The target was the type I restriction-modification system subunit M N-terminal domain-containing protein from Micrococcales, possibly one domain of it: MPSKPGANFIWSIANLLRGPYKPKEYGDVVLPMTILRRLDCVLAATKDAVLSEQKRSGDRTAKDLLDVKLRKAAKYSFYNTSPYTLPSLTGDSANIKANLLSYVDGFSDNVRDVFTRFGFEEQVQRLEEANALYLVVQESHRPSPTTREHGVRGRPPGDRRY
The starting binder was an antibody Fv, with heavy chain (HC) and light chain (LC) numbered sequentially along the sequences shown: VH: QVQLVQSGAEVKKPGSSVKVSCKASGGSGSFSREIYSWVRQAPGQGLEWMGGIFHFLDEENYAQKFQGRVTITADESTSTAYMELSSLRSEDTAVYYCARLTFTGAMDVWGQGTTVTVSS VL: DIQMTQSPSSVSTSVGDRVTITCRASQDISKSLAWYQQKPGKAPKLLIYDAPSLDSGVPSRFSGSGSGTDFTLTISTLQPEDFATYYCQQTRSEYLTFGGGTKVDIK

In silico complex, binder last:
């Protein structure tokens, strides 16, 4: 198998953590950022359909039924209803923290729980305080010429129970 | 602490394949979040990185020298990583180590090594 | 690939001496360098990561320094148990590479 961009992505994020983080702490940032990049890539093709369904049905539909409609629109067991994508976040450096957290909040509950288990909001705050947050977000959406989508299984990345 | 225990020594003929296992134990059940890699050492020579597996991504990364001959896999249910090297030559005689990689590529836990001897 | 060049290839020295081993990268690797100790018949053991950072449980007589392309491992007061081969490893690239090793023999 040829070398895959996944390792490059992980190394590039980890390189930004040298200094503000200890090596045992890198996983608290690298893993959720890796998951976030893959979710953003996997959901890209159906994102507009999800946003349209949210606009059409959001106020008129009970939460459980809306969730079913949004999963159907996404064509996965997960979705994101935020207008942000990873690339769009770097367009507003002054509000990068708030916009990133809003983006994560737009995921379906099953994905949001993954980020909660990583303590992601705490790490985002820590990265901002270290003046590293913008660079980490910027690095996390850099185009990869050989990235393969893996949503064929219908499970969110990093959640082996689904 | 995590311990890595590897399968036993192998004697192989040129042209065949070998599959070495590396079982992780003693950890907090974090196998799927860990990075495992393989390093070999020919007799009297230095260390040579072969590749690694990022199980949480279903991705592998291989040194260019081994592209096409090495396959690294993992089985989460048994917490075991595998390395299979095909088309064996006498130059592949070495001790094969598995190691856990930190996210910056340092190898902080090592298996005991598996001797693979390739001879006619 | 990033080539790592270690020197010297071997050194004979006495208990109590200061030992210095150097490692040079073929391109800038910032501080992305680790050092390992390997005793005969044993797996390598991590000593130092990120250039100067000592791994847990490693004696303070070991130290690392450097950034960019030139790196140094120092054993300030050699002990009998420090007889071993030492390897550097760059961790900057997705393709990890080791130096050729430095054998430290105690006289």
């Amino acid at each position: 198998m040829p070398s895959k961009p996944g390792a490059n992505f992980i190394w590039s994020i980890a390189n930004l953590l040298r200094g503000p983080y200890k090596p045992k702490e890198y996983g608290d940032v690298v893993l959720p950022m890796t998951i976030l990049r893959r979710l953003d890539c996997v959901l890209a093709a159906t994102k507009d359909a999800v946003l349209s369904e949210q606009k059409r049905s959001g106020d008129r539909t009970a939460k459980d039924l809306l969730d079913v409609k949004l999963r159907k629109a996404a064509k996965y067991s997960f979705y994101n209803t935020s207008p942000y994508t990873l690339p769009s976040l770097t367009g507003d450096s002054a509000n990068i923290k708030a916009n990133l957290l809003s983006y994560v909040d737009g995921f379906s509950d099953n994905v949001r729980d993954v980020f909660t288990r990583f303590g992601f909001e705490e790490q985002v705050q820590r990265l901002e305080e270290a003046n590293a947050l913008y660079l980490v977000v910027q690095e996390s959406h850099r185009p990869s010429p050989t990235t393969r989508e893996h949503g064929v299984r219908g499970r969110p990345p990093g959640d082996r129970r689904y | 602490q995590v311990q890595l225990v590897q399968s036993g020594a192998e004697v192989k003929k040129p042209g065949s394949s070998v599959k070495v296992s590396c079982k992780a134990s003693g950890g907090s059940g974090s196998f799927s979040r860990e990075i495992y890699s393989w390093v070999r050492q020919a007799p009297g020579q230095g260390l040579e990185w072969m590749g690694g597996i990022f199980h949480f991504l279903d991705e592998e990364n291989y040194a260019q020298k081994f592209q096409g001959r090495v396959t690294i896999t993992a089985d989460e249910s048994t917490s075991t990583a595998y390395m299979e090297l095909s088309s064996l030559r006498s130059e592949d005689t070495a001790v094969y180590y598995c190691a856990r990689l930190t996210f910056t590529g340092a190898m902080d836990v090592w298996g005991q090594g598996t001797t693979v001897t390739v001879s006619s | 690939d990033i080539q790592m060049t270690q020197s010297p290839s071997s050194v004979s020295t006495s208990v109590g001496d200061r030992v210095t081993i150097t490692c040079r990268a073929s391109q800038d690797i910032s501080k992305s360098l680790a050092w390992y100790q390997q005793k005969p018949g044993k797996a390598p053991k991590l000593l130092i990561y990120d250039a100067p950072s000592l791994d847990s449980g490693v004696p303070s007589r070991f130290s690392g320094s450097g950034s960019g392309t030139d790196f140094t491992l120092t054993i300030s007061t050699l002990q009998p148990e420090d007889f071993a081969t030492y390897y550097c490893q760059q961790t900057r690239s997705e393709y990890l590479t080791f130096g050729g090793g430095t054998k430290v023999d105690i006289k």

The site combined target helices, which offered Ala7, Asn8, Ile10, Trp11, Tyr26, Val30 and Leu31, with loops that brought basic residues such as Arg18. In the starting model, HC Phe56 and HC Phe103 covered the greasy helical surface around Ile10 and Leu31, while HC Arg33 lay against Leu31 and Phe118. On the other side, LC Asp50 formed a salt bridge with Arg18, and LC Ser93 held Trp11 through a backbone hydrogen bond. No binding was measured; the structures and the effects described here were all computed.

Each variant was compared with the parent sequence, the best design so far, which was at first the starting binder.

Grafting HC F103Y, LC S32A and LC Y95F onto the parent sequence was predicted to leave its grip on the target essentially unchanged, so the parent was kept. HC Phe103, in CDR-H3, had packed against target Ile10, Tyr26, Gly27, Val30 and Leu31; Tyr103 kept only Tyr26, Gly27 and Val30. LC Ser32, in CDR-L1, had hydrogen-bonded to Arg18, which Ala32 could not do with its side chain. LC Phe95 in CDR-L3 made only a glancing contact with Ser3. New contacts from HC Phe56 to Ile35 and Arg160 may have offset these losses.

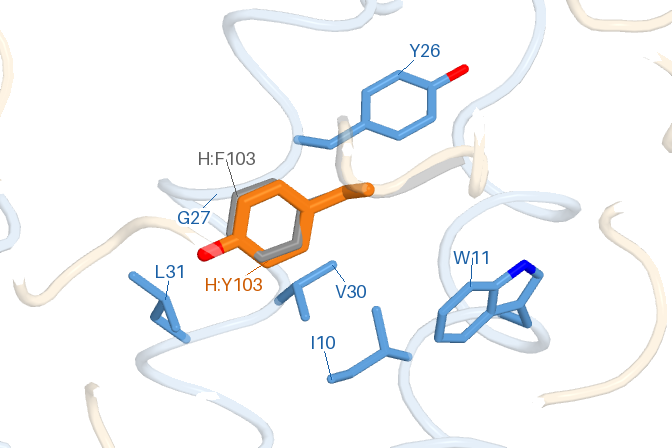
Close-up of HC F103Y, with the old side chain in gray, the new one in orange and target residues, including Ile10, Tyr26, Val30 and Leu31, in blue. Throughout, dashed lines are the polar contacts of just the one model drawn; the text counts only contacts that most of the models share.

Introduced into the parent sequence, HC R33Y and HC T104A were predicted to produce a loss in binding to the target, and neither was kept. HC Arg33, in CDR-H1, had packed on Leu31 and Phe118; Tyr33 reached only Leu31. In CDR-H3, Thr104 had made a backbone hydrogen bond to Arg18 that was absent with Ala104, although Ala104 did touch Pro23 and Tyr26. LC Glu94 also lost its hydrogen bond to Asn8. The loss of polar contacts may have contributed, but the two edits cannot be separated.

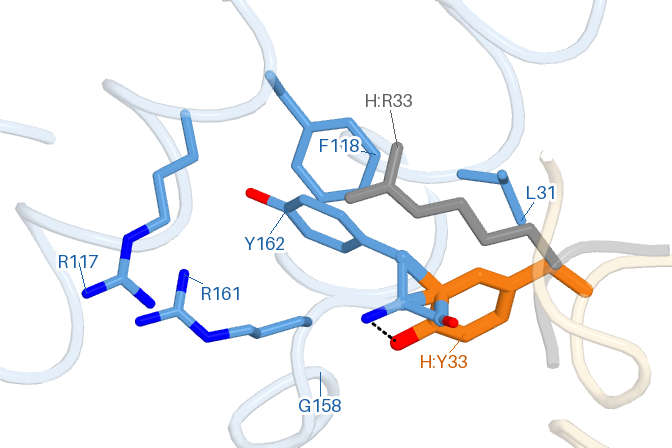
Close-up of HC R33Y beside target residues Leu31, Phe118 and Tyr162.

HC T102L with LC S93N was a predicted gain for binding, and both edits were carried into the new parent sequence. The local contacts hardly account for it. HC Thr102, in CDR-H3, had brushed Trp11, and Leu102 brushed Pro23 instead. In CDR-L3, Asn93 kept the backbone hydrogen bond to Trp11 that Ser93 had made. Elsewhere, HC Leu57 gained packing on Gly6, while LC Glu94 exchanged its hydrogen bond to Asn8 for packing on Ala7.

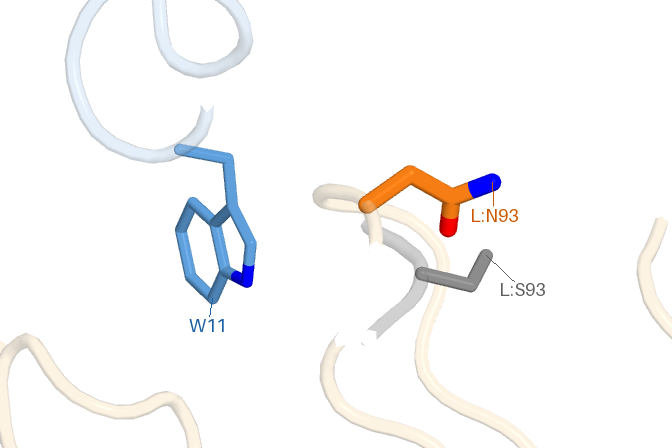
Close-up of LC S93N beside target residue Trp11.

If HC R33Y, HC D58E and HC L101Y were made, the binder was predicted to bind the target far worse, and the parent sequence stood. In CDR-H2, Asp58 had formed a salt bridge with Arg155; Glu58 instead lay close to Asp159, a residue of like charge. Tyr33 again kept Leu31 but not Phe118, whereas Tyr101 still packed on Trp11 as Leu101 had. The pose shifted, and HC Phe54 lost Ala7 and Trp11 while HC Phe56 lost Ile10. Replacing an attraction with a repulsion probably hurt, though the share due to each edit is unknown.

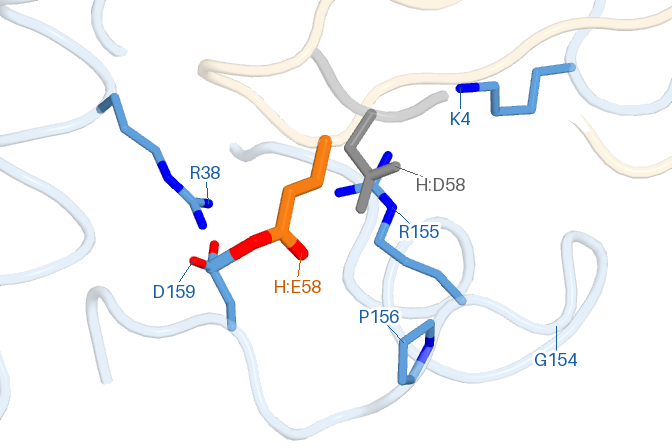
Close-up of HC D58E beside target residues Arg155 and Asp159.

Grafting LC T91E and LC L96V onto the parent sequence was predicted to loosen its grip on the target, and the edits were dropped. Both positions lie in CDR-L3. Thr91 had made backbone hydrogen bonds to Trp11 and Arg18, of which Glu91 retained only the one to Trp11. Leu96 had packed on Trp11, but Val96 made no steady contact, perhaps because its side chain is smaller. The pose also moved, costing HC Phe54 its contacts with Ala7 and Trp11.

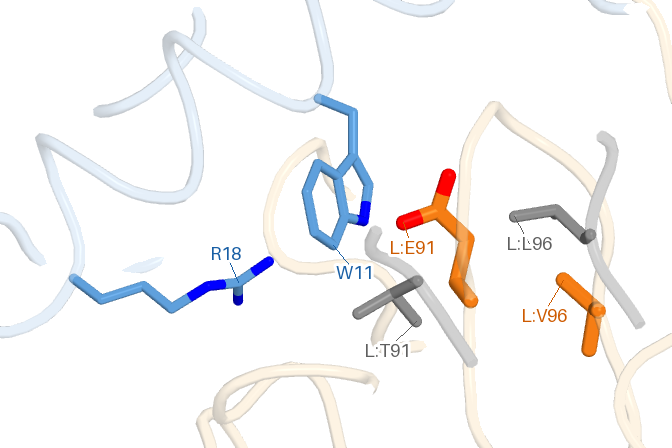
Close-up of LC T91E and LC L96V beside target residues Trp11 and Arg18.

Introduced into the parent sequence, HC E60A and LC S32T were predicted to produce a gain in binding to the target, and both were carried forward. HC residue 60, in CDR-H2, made no steady target contact either before or after. LC Thr32 kept its packing on Arg18 but lost the hydrogen bond Ser32 had made. The clearest improvement lay elsewhere: HC Arg33 gained a salt bridge with Asp28 and packing on Tyr162, though it left Phe118. That added charge pairing may have helped; which edit prompted it is unclear.

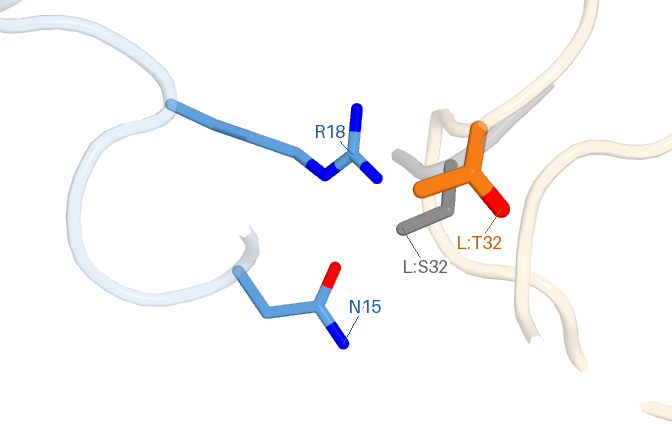
Close-up of LC S32T beside target residues Asn15 and Arg18.

HC R33Y with LC T91S was a predicted loss for binding, and the parent sequence was retained. HC Arg33 had paired with Asp28 and packed on Leu31 and Tyr162, but Tyr33 kept only Leu31. LC Ser91 preserved the backbone hydrogen bond to Trp11. The pose shifted, removing HC His55's backbone hydrogen bond to Arg160 and HC Asn61's packing on Ala7. A neutral tyrosine could not replace arginine's salt bridge, which is a plausible part of the loss.

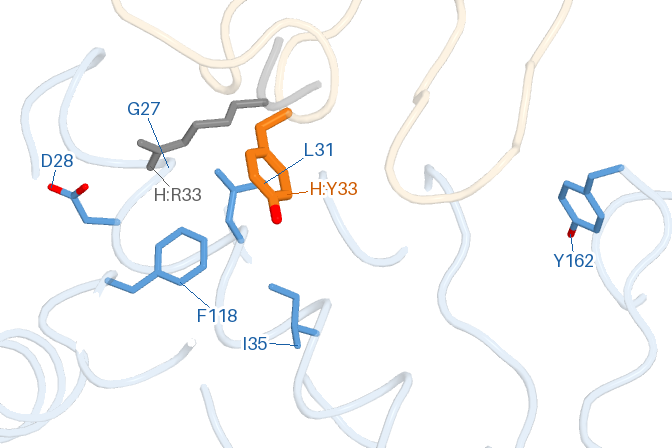
Close-up of HC R33Y beside target residues Asp28, Leu31 and Tyr162.

If HC L57V and LC T32L were made, the binder was predicted to bind the target worse, and neither edit was adopted. HC Leu57, in CDR-H2, had packed on Gly6 and Ile10. Val57 held Ile10 and added a backbone hydrogen bond to Lys4, but lost Gly6. LC Leu32 packed on Arg18 much as Thr32 had. The smaller valine may have covered the surface less fully, although these modest changes do not settle the matter.

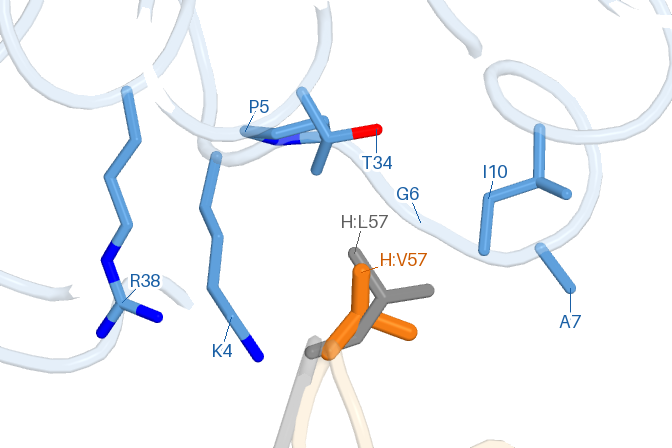
Close-up of HC L57V beside target residues Lys4, Gly6 and Ile10.

Grafting HC L57V, HC T104S and HC A106I onto the parent sequence was predicted to improve its grip on the target, and all three edits were carried forward. Here Val57 packed on Pro5, Gly6 and Ile10, so its effect appeared to depend on its surroundings. Ser104 kept Thr104's backbone hydrogen bond to Arg18 and its packing on Pro23 and Tyr26. Ile106, in CDR-H3, packed on Pro23, where Ala106 had made no steady contact; this added nonpolar surface may have helped. The pose shifted: HC Glu59 gained a side-chain hydrogen bond to the backbone of Ala7, while HC Arg33 exchanged its salt bridge with Asp28 for packing on Phe118.

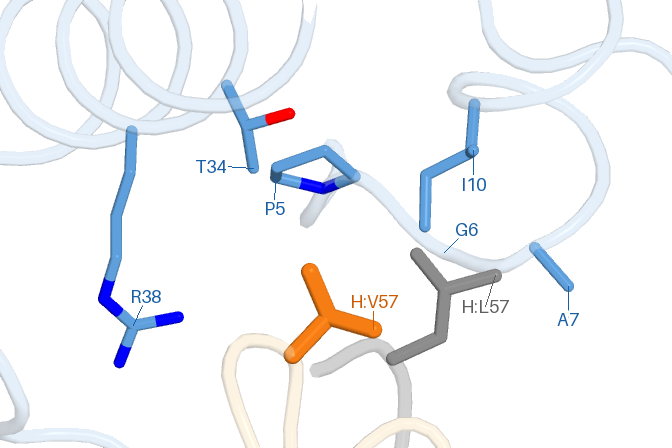
Close-up of HC L57V beside target residues Pro5, Gly6 and Ile10.

Introduced into the parent sequence, HC G105E and LC R92K were predicted to produce a large loss in binding to the target, so the parent was unchanged. HC Gly105, in CDR-H3, had only grazed Trp11. Glu105 packed on it and formed a salt bridge with Arg18, a favorable pairing on its face. Yet LC Lys92, in CDR-L3, lost Arg92's backbone hydrogen bond to Asn15, and the shifted pose also lost LC Thr91's backbone bond to Trp11 and LC Asp1's salt bridge with Arg148. The new charge pair apparently did not repay those losses.

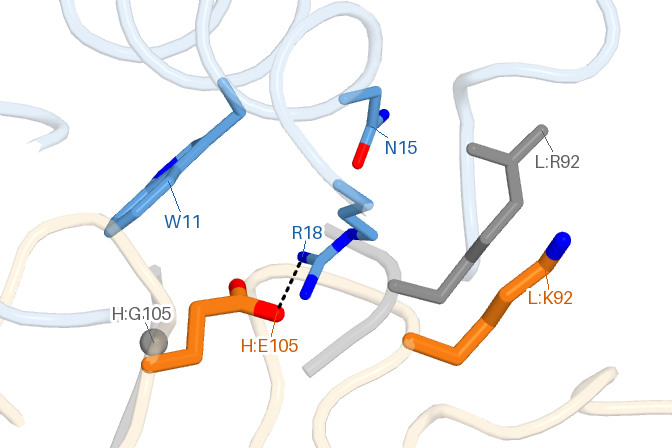
Close-up of HC G105E and LC R92K beside target residues Trp11, Asn15 and Arg18.

HC E59M with LC E94H was a predicted loss for binding, and the edits were not kept. In CDR-H2, Met59 packed on Gly6, Ala7 and Ile10 but gave up Glu59's hydrogen bond to the backbone of Ala7. In CDR-L3, His94 retained Glu94's packing on Ala7, Asn8 and Trp11 and added a hydrogen bond to Asn8. The pose moved, and HC Phe54 left Ala7 and Trp11. Extra greasy contact at residue 59 may not have made up for the missing polar one.

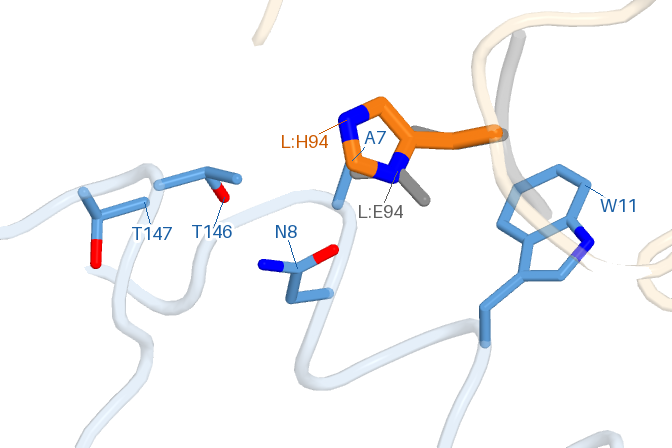
Close-up of LC E94H beside target residues Ala7, Asn8 and Trp11.

If HC F56Y and HC S104T were made, the binder was predicted to bind the target worse, and the parent sequence stayed in place. HC Phe56, in CDR-H2, had packed on Leu31, Thr34 and Tyr162; Tyr56 met Leu31, Ile35 and Gly158. Thr104 reproduced Ser104's contacts. In the shifted pose, HC Glu59 lost its hydrogen bond to Ala7 and HC Val57 its packing on Gly6, despite a new salt bridge from HC Glu76 to Arg160. Tyrosine's added polarity may have suited this largely nonpolar patch less well.

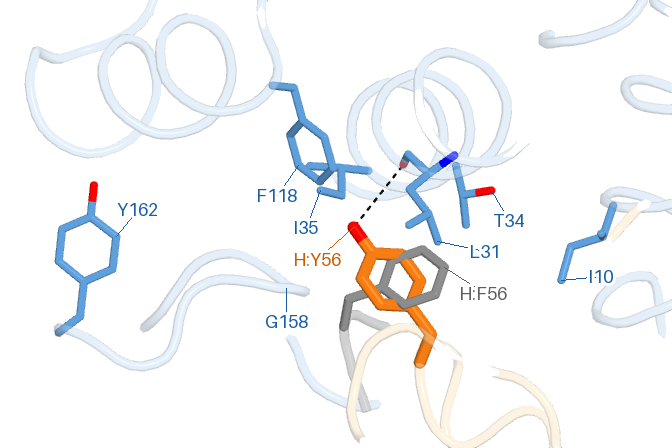
Close-up of HC F56Y beside target residues Leu31, Thr34, Ile35 and Tyr162.

Grafting HC D58E and HC F103I onto the parent sequence was predicted to loosen its grip on the target, and neither edit was retained. Asp58 now formed a salt bridge with Lys4 in the parent, and Glu58 made no steady contact. Ile103 still packed on Ile10, Val30 and Leu31, exchanging Gly27 for Tyr26. LC Asp1 also lost its salt bridge with Arg148. The missing charge pairs offer a likely explanation, but isoleucine's lack of an aromatic ring may also have mattered.

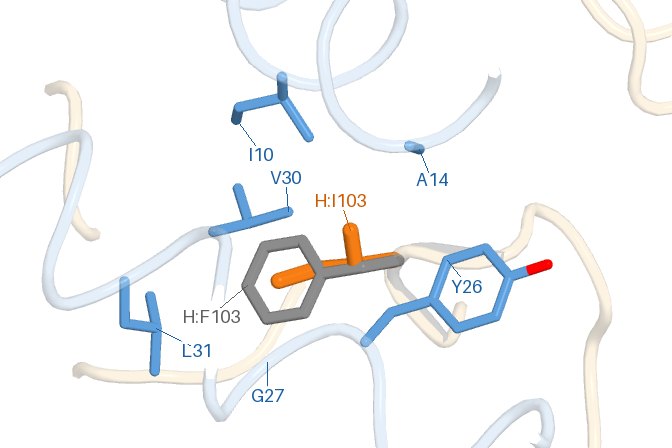
Close-up of HC F103I, with the old binder laid onto the new pose, beside target residues Ile10, Tyr26, Val30 and Leu31.

Introduced into the parent sequence, HC S104A, LC T32L and LC T91S were predicted to produce almost no net change in binding to the target, so none was carried forward. Ala104 retained the backbone hydrogen bond to Arg18 and the packing on Pro23 and Tyr26. Leu32 packed on Arg18 as Thr32 had. Ser91 kept its backbone bond to Trp11 but lost the one to Arg18. The largely preserved contacts fit the near-neutral result.

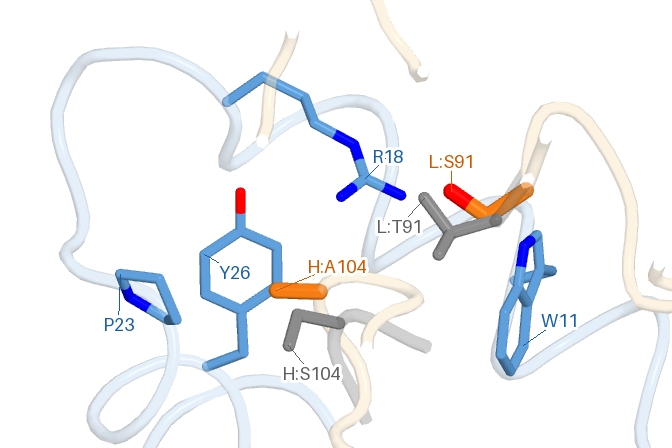
Close-up of HC S104A and LC T91S beside target residues Trp11, Arg18, Pro23 and Tyr26.

HC D58N, HC F103H and LC Y95H together were a predicted loss for binding, and the parent sequence was kept. Asn58, lacking aspartate's charge, lost the salt bridge with Lys4. His103 packed on Tyr26, Gly27, Val30 and Leu31 but no longer on Ile10. LC His95 made no steady contact, where Tyr95 had only skimmed Thr147. The shifted pose also lost LC Asp1's salt bridge with Arg148. Lost charge pairing probably contributed, though the edits were not tested apart.

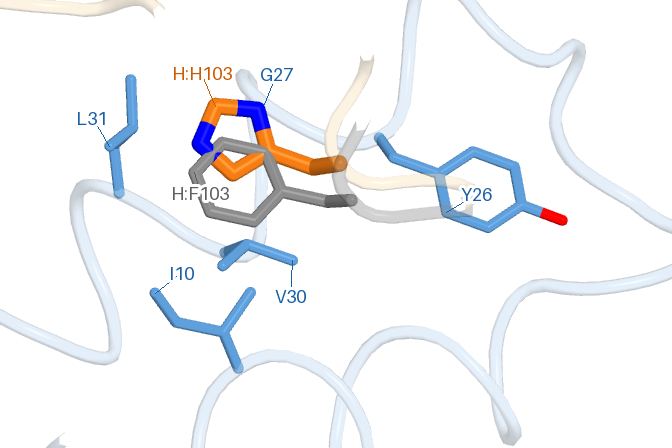
Close-up of HC F103H beside target residues Ile10, Tyr26, Val30 and Leu31.

If HC F103L, HC G105N and LC D50N were made, the binder was predicted to bind the target far worse, and all three were set aside. Leu103 packed on Trp11, Tyr26 and Val30, losing Ile10, Gly27 and Leu31. Asn105 packed on Trp11. In CDR-L2, Asn50 lost Asp50's salt bridge with Arg18, as expected for a neutral side chain. The pose shifted, and the backbone bonds from HC Ser104 to Arg18 and from LC Thr91 to Trp11 disappeared as well.

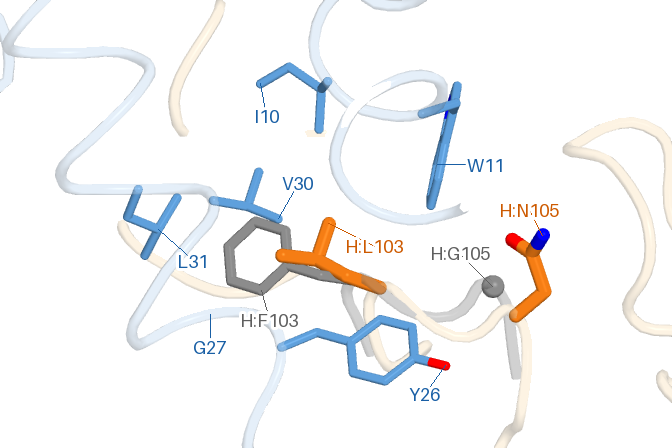
Close-up of HC F103L and HC G105N beside target residues Ile10, Trp11, Val30 and Leu31.

Grafting HC F103I and LC R92T onto the parent sequence was predicted to loosen its grip on the target, and the parent was not replaced. Ile103 kept Ile10, Val30 and Leu31 and exchanged Gly27 for Tyr26, while Thr92 preserved the backbone hydrogen bond to Asn15. The contact changes were too small to explain the loss by themselves; the absence of phenylalanine's aromatic ring is one possible cause.

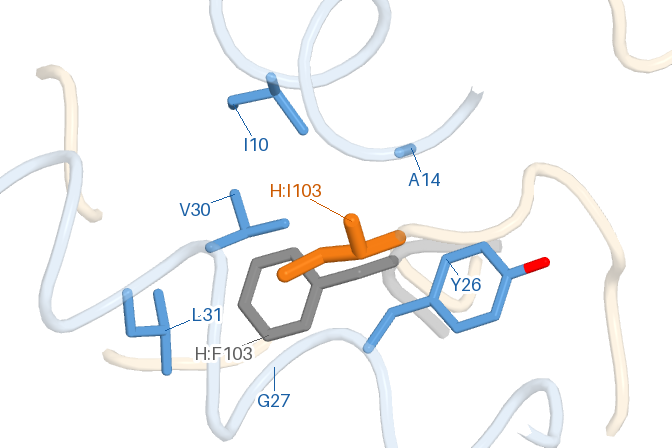
Close-up of HC F103I beside target residues Ile10, Tyr26, Gly27, Val30 and Leu31.

The overall best was therefore the parent sequence formed when HC L57V, HC T104S and HC A106I joined HC T102L, HC E60A, LC S32T and LC S93N. It was predicted to bind far better than the starting design: VH: QVQLVQSGAEVKKPGSSVKVSCKASGGSGSFSREIYSWVRQAPGQGLEWMGGIFHFVDEANYAQKFQGRVTITADESTSTAYMELSSLRSEDTAVYYCARLLFSGIMDVWGQGTTVTVSS VL: DIQMTQSPSSVSTSVGDRVTITCRASQDISKTLAWYQQKPGKAPKLLIYDAPSLDSGVPSRFSGSGSGTDFTLTISTLQPEDFATYYCQQTRNEYLTFGGGTKVDIK

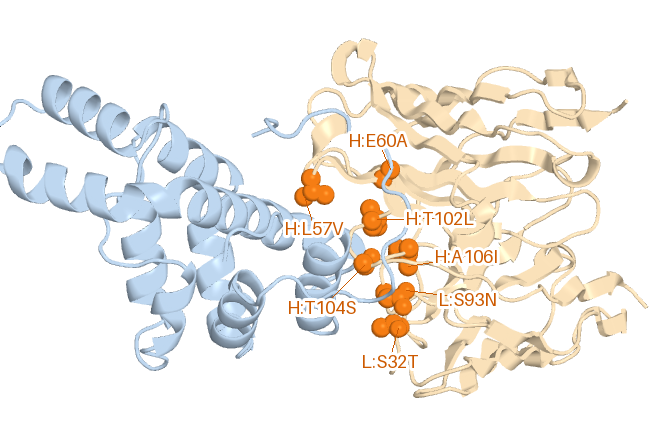
The whole final complex, with the target in pale blue, the binder in pale orange and the side chains that differ from the start shown as orange spheres.

The predictions favored a binder that joined a greasy heavy-chain center to well-placed polar contacts. At HC 103, phenylalanine suited the surface formed by Ile10, Gly27, Val30 and Leu31. Tyrosine was roughly neutral in an early background, whereas isoleucine, histidine and leucine appeared only in weaker variants, always with other edits. Phenylalanine also looked preferable at HC 56, though tyrosine was tried there only once and in company. Small nonpolar residues could serve at the edge: isoleucine at HC 106 reached Pro23, and valine at HC 57 worked in one background but not another.

Charge needed the right length as well as the right sign. Aspartate at HC 58 was favored over glutamate and asparagine, and at LC 50 aspartate paired with Arg18. Arginine at HC 33 fared better than tyrosine in all three combinations tried. Glutamate at HC 59 offered a hydrogen bond to the backbone of Ala7 that methionine lacked.

Where the binder's backbone made the contact, side chains had more freedom. Serine, threonine and alanine could all keep the HC 104 bond to Arg18, although alanine lost it in one background. That freedom had limits at LC 91 and LC 92, where some replacements lost bonds or accompanied weaker predictions. The predictions advise against filling HC Gly105, since both larger residues came with large losses, and against judging an edit by one new contact when the pose may shift. Because most edits were tested in groups, these are preferences to test, not settled rules.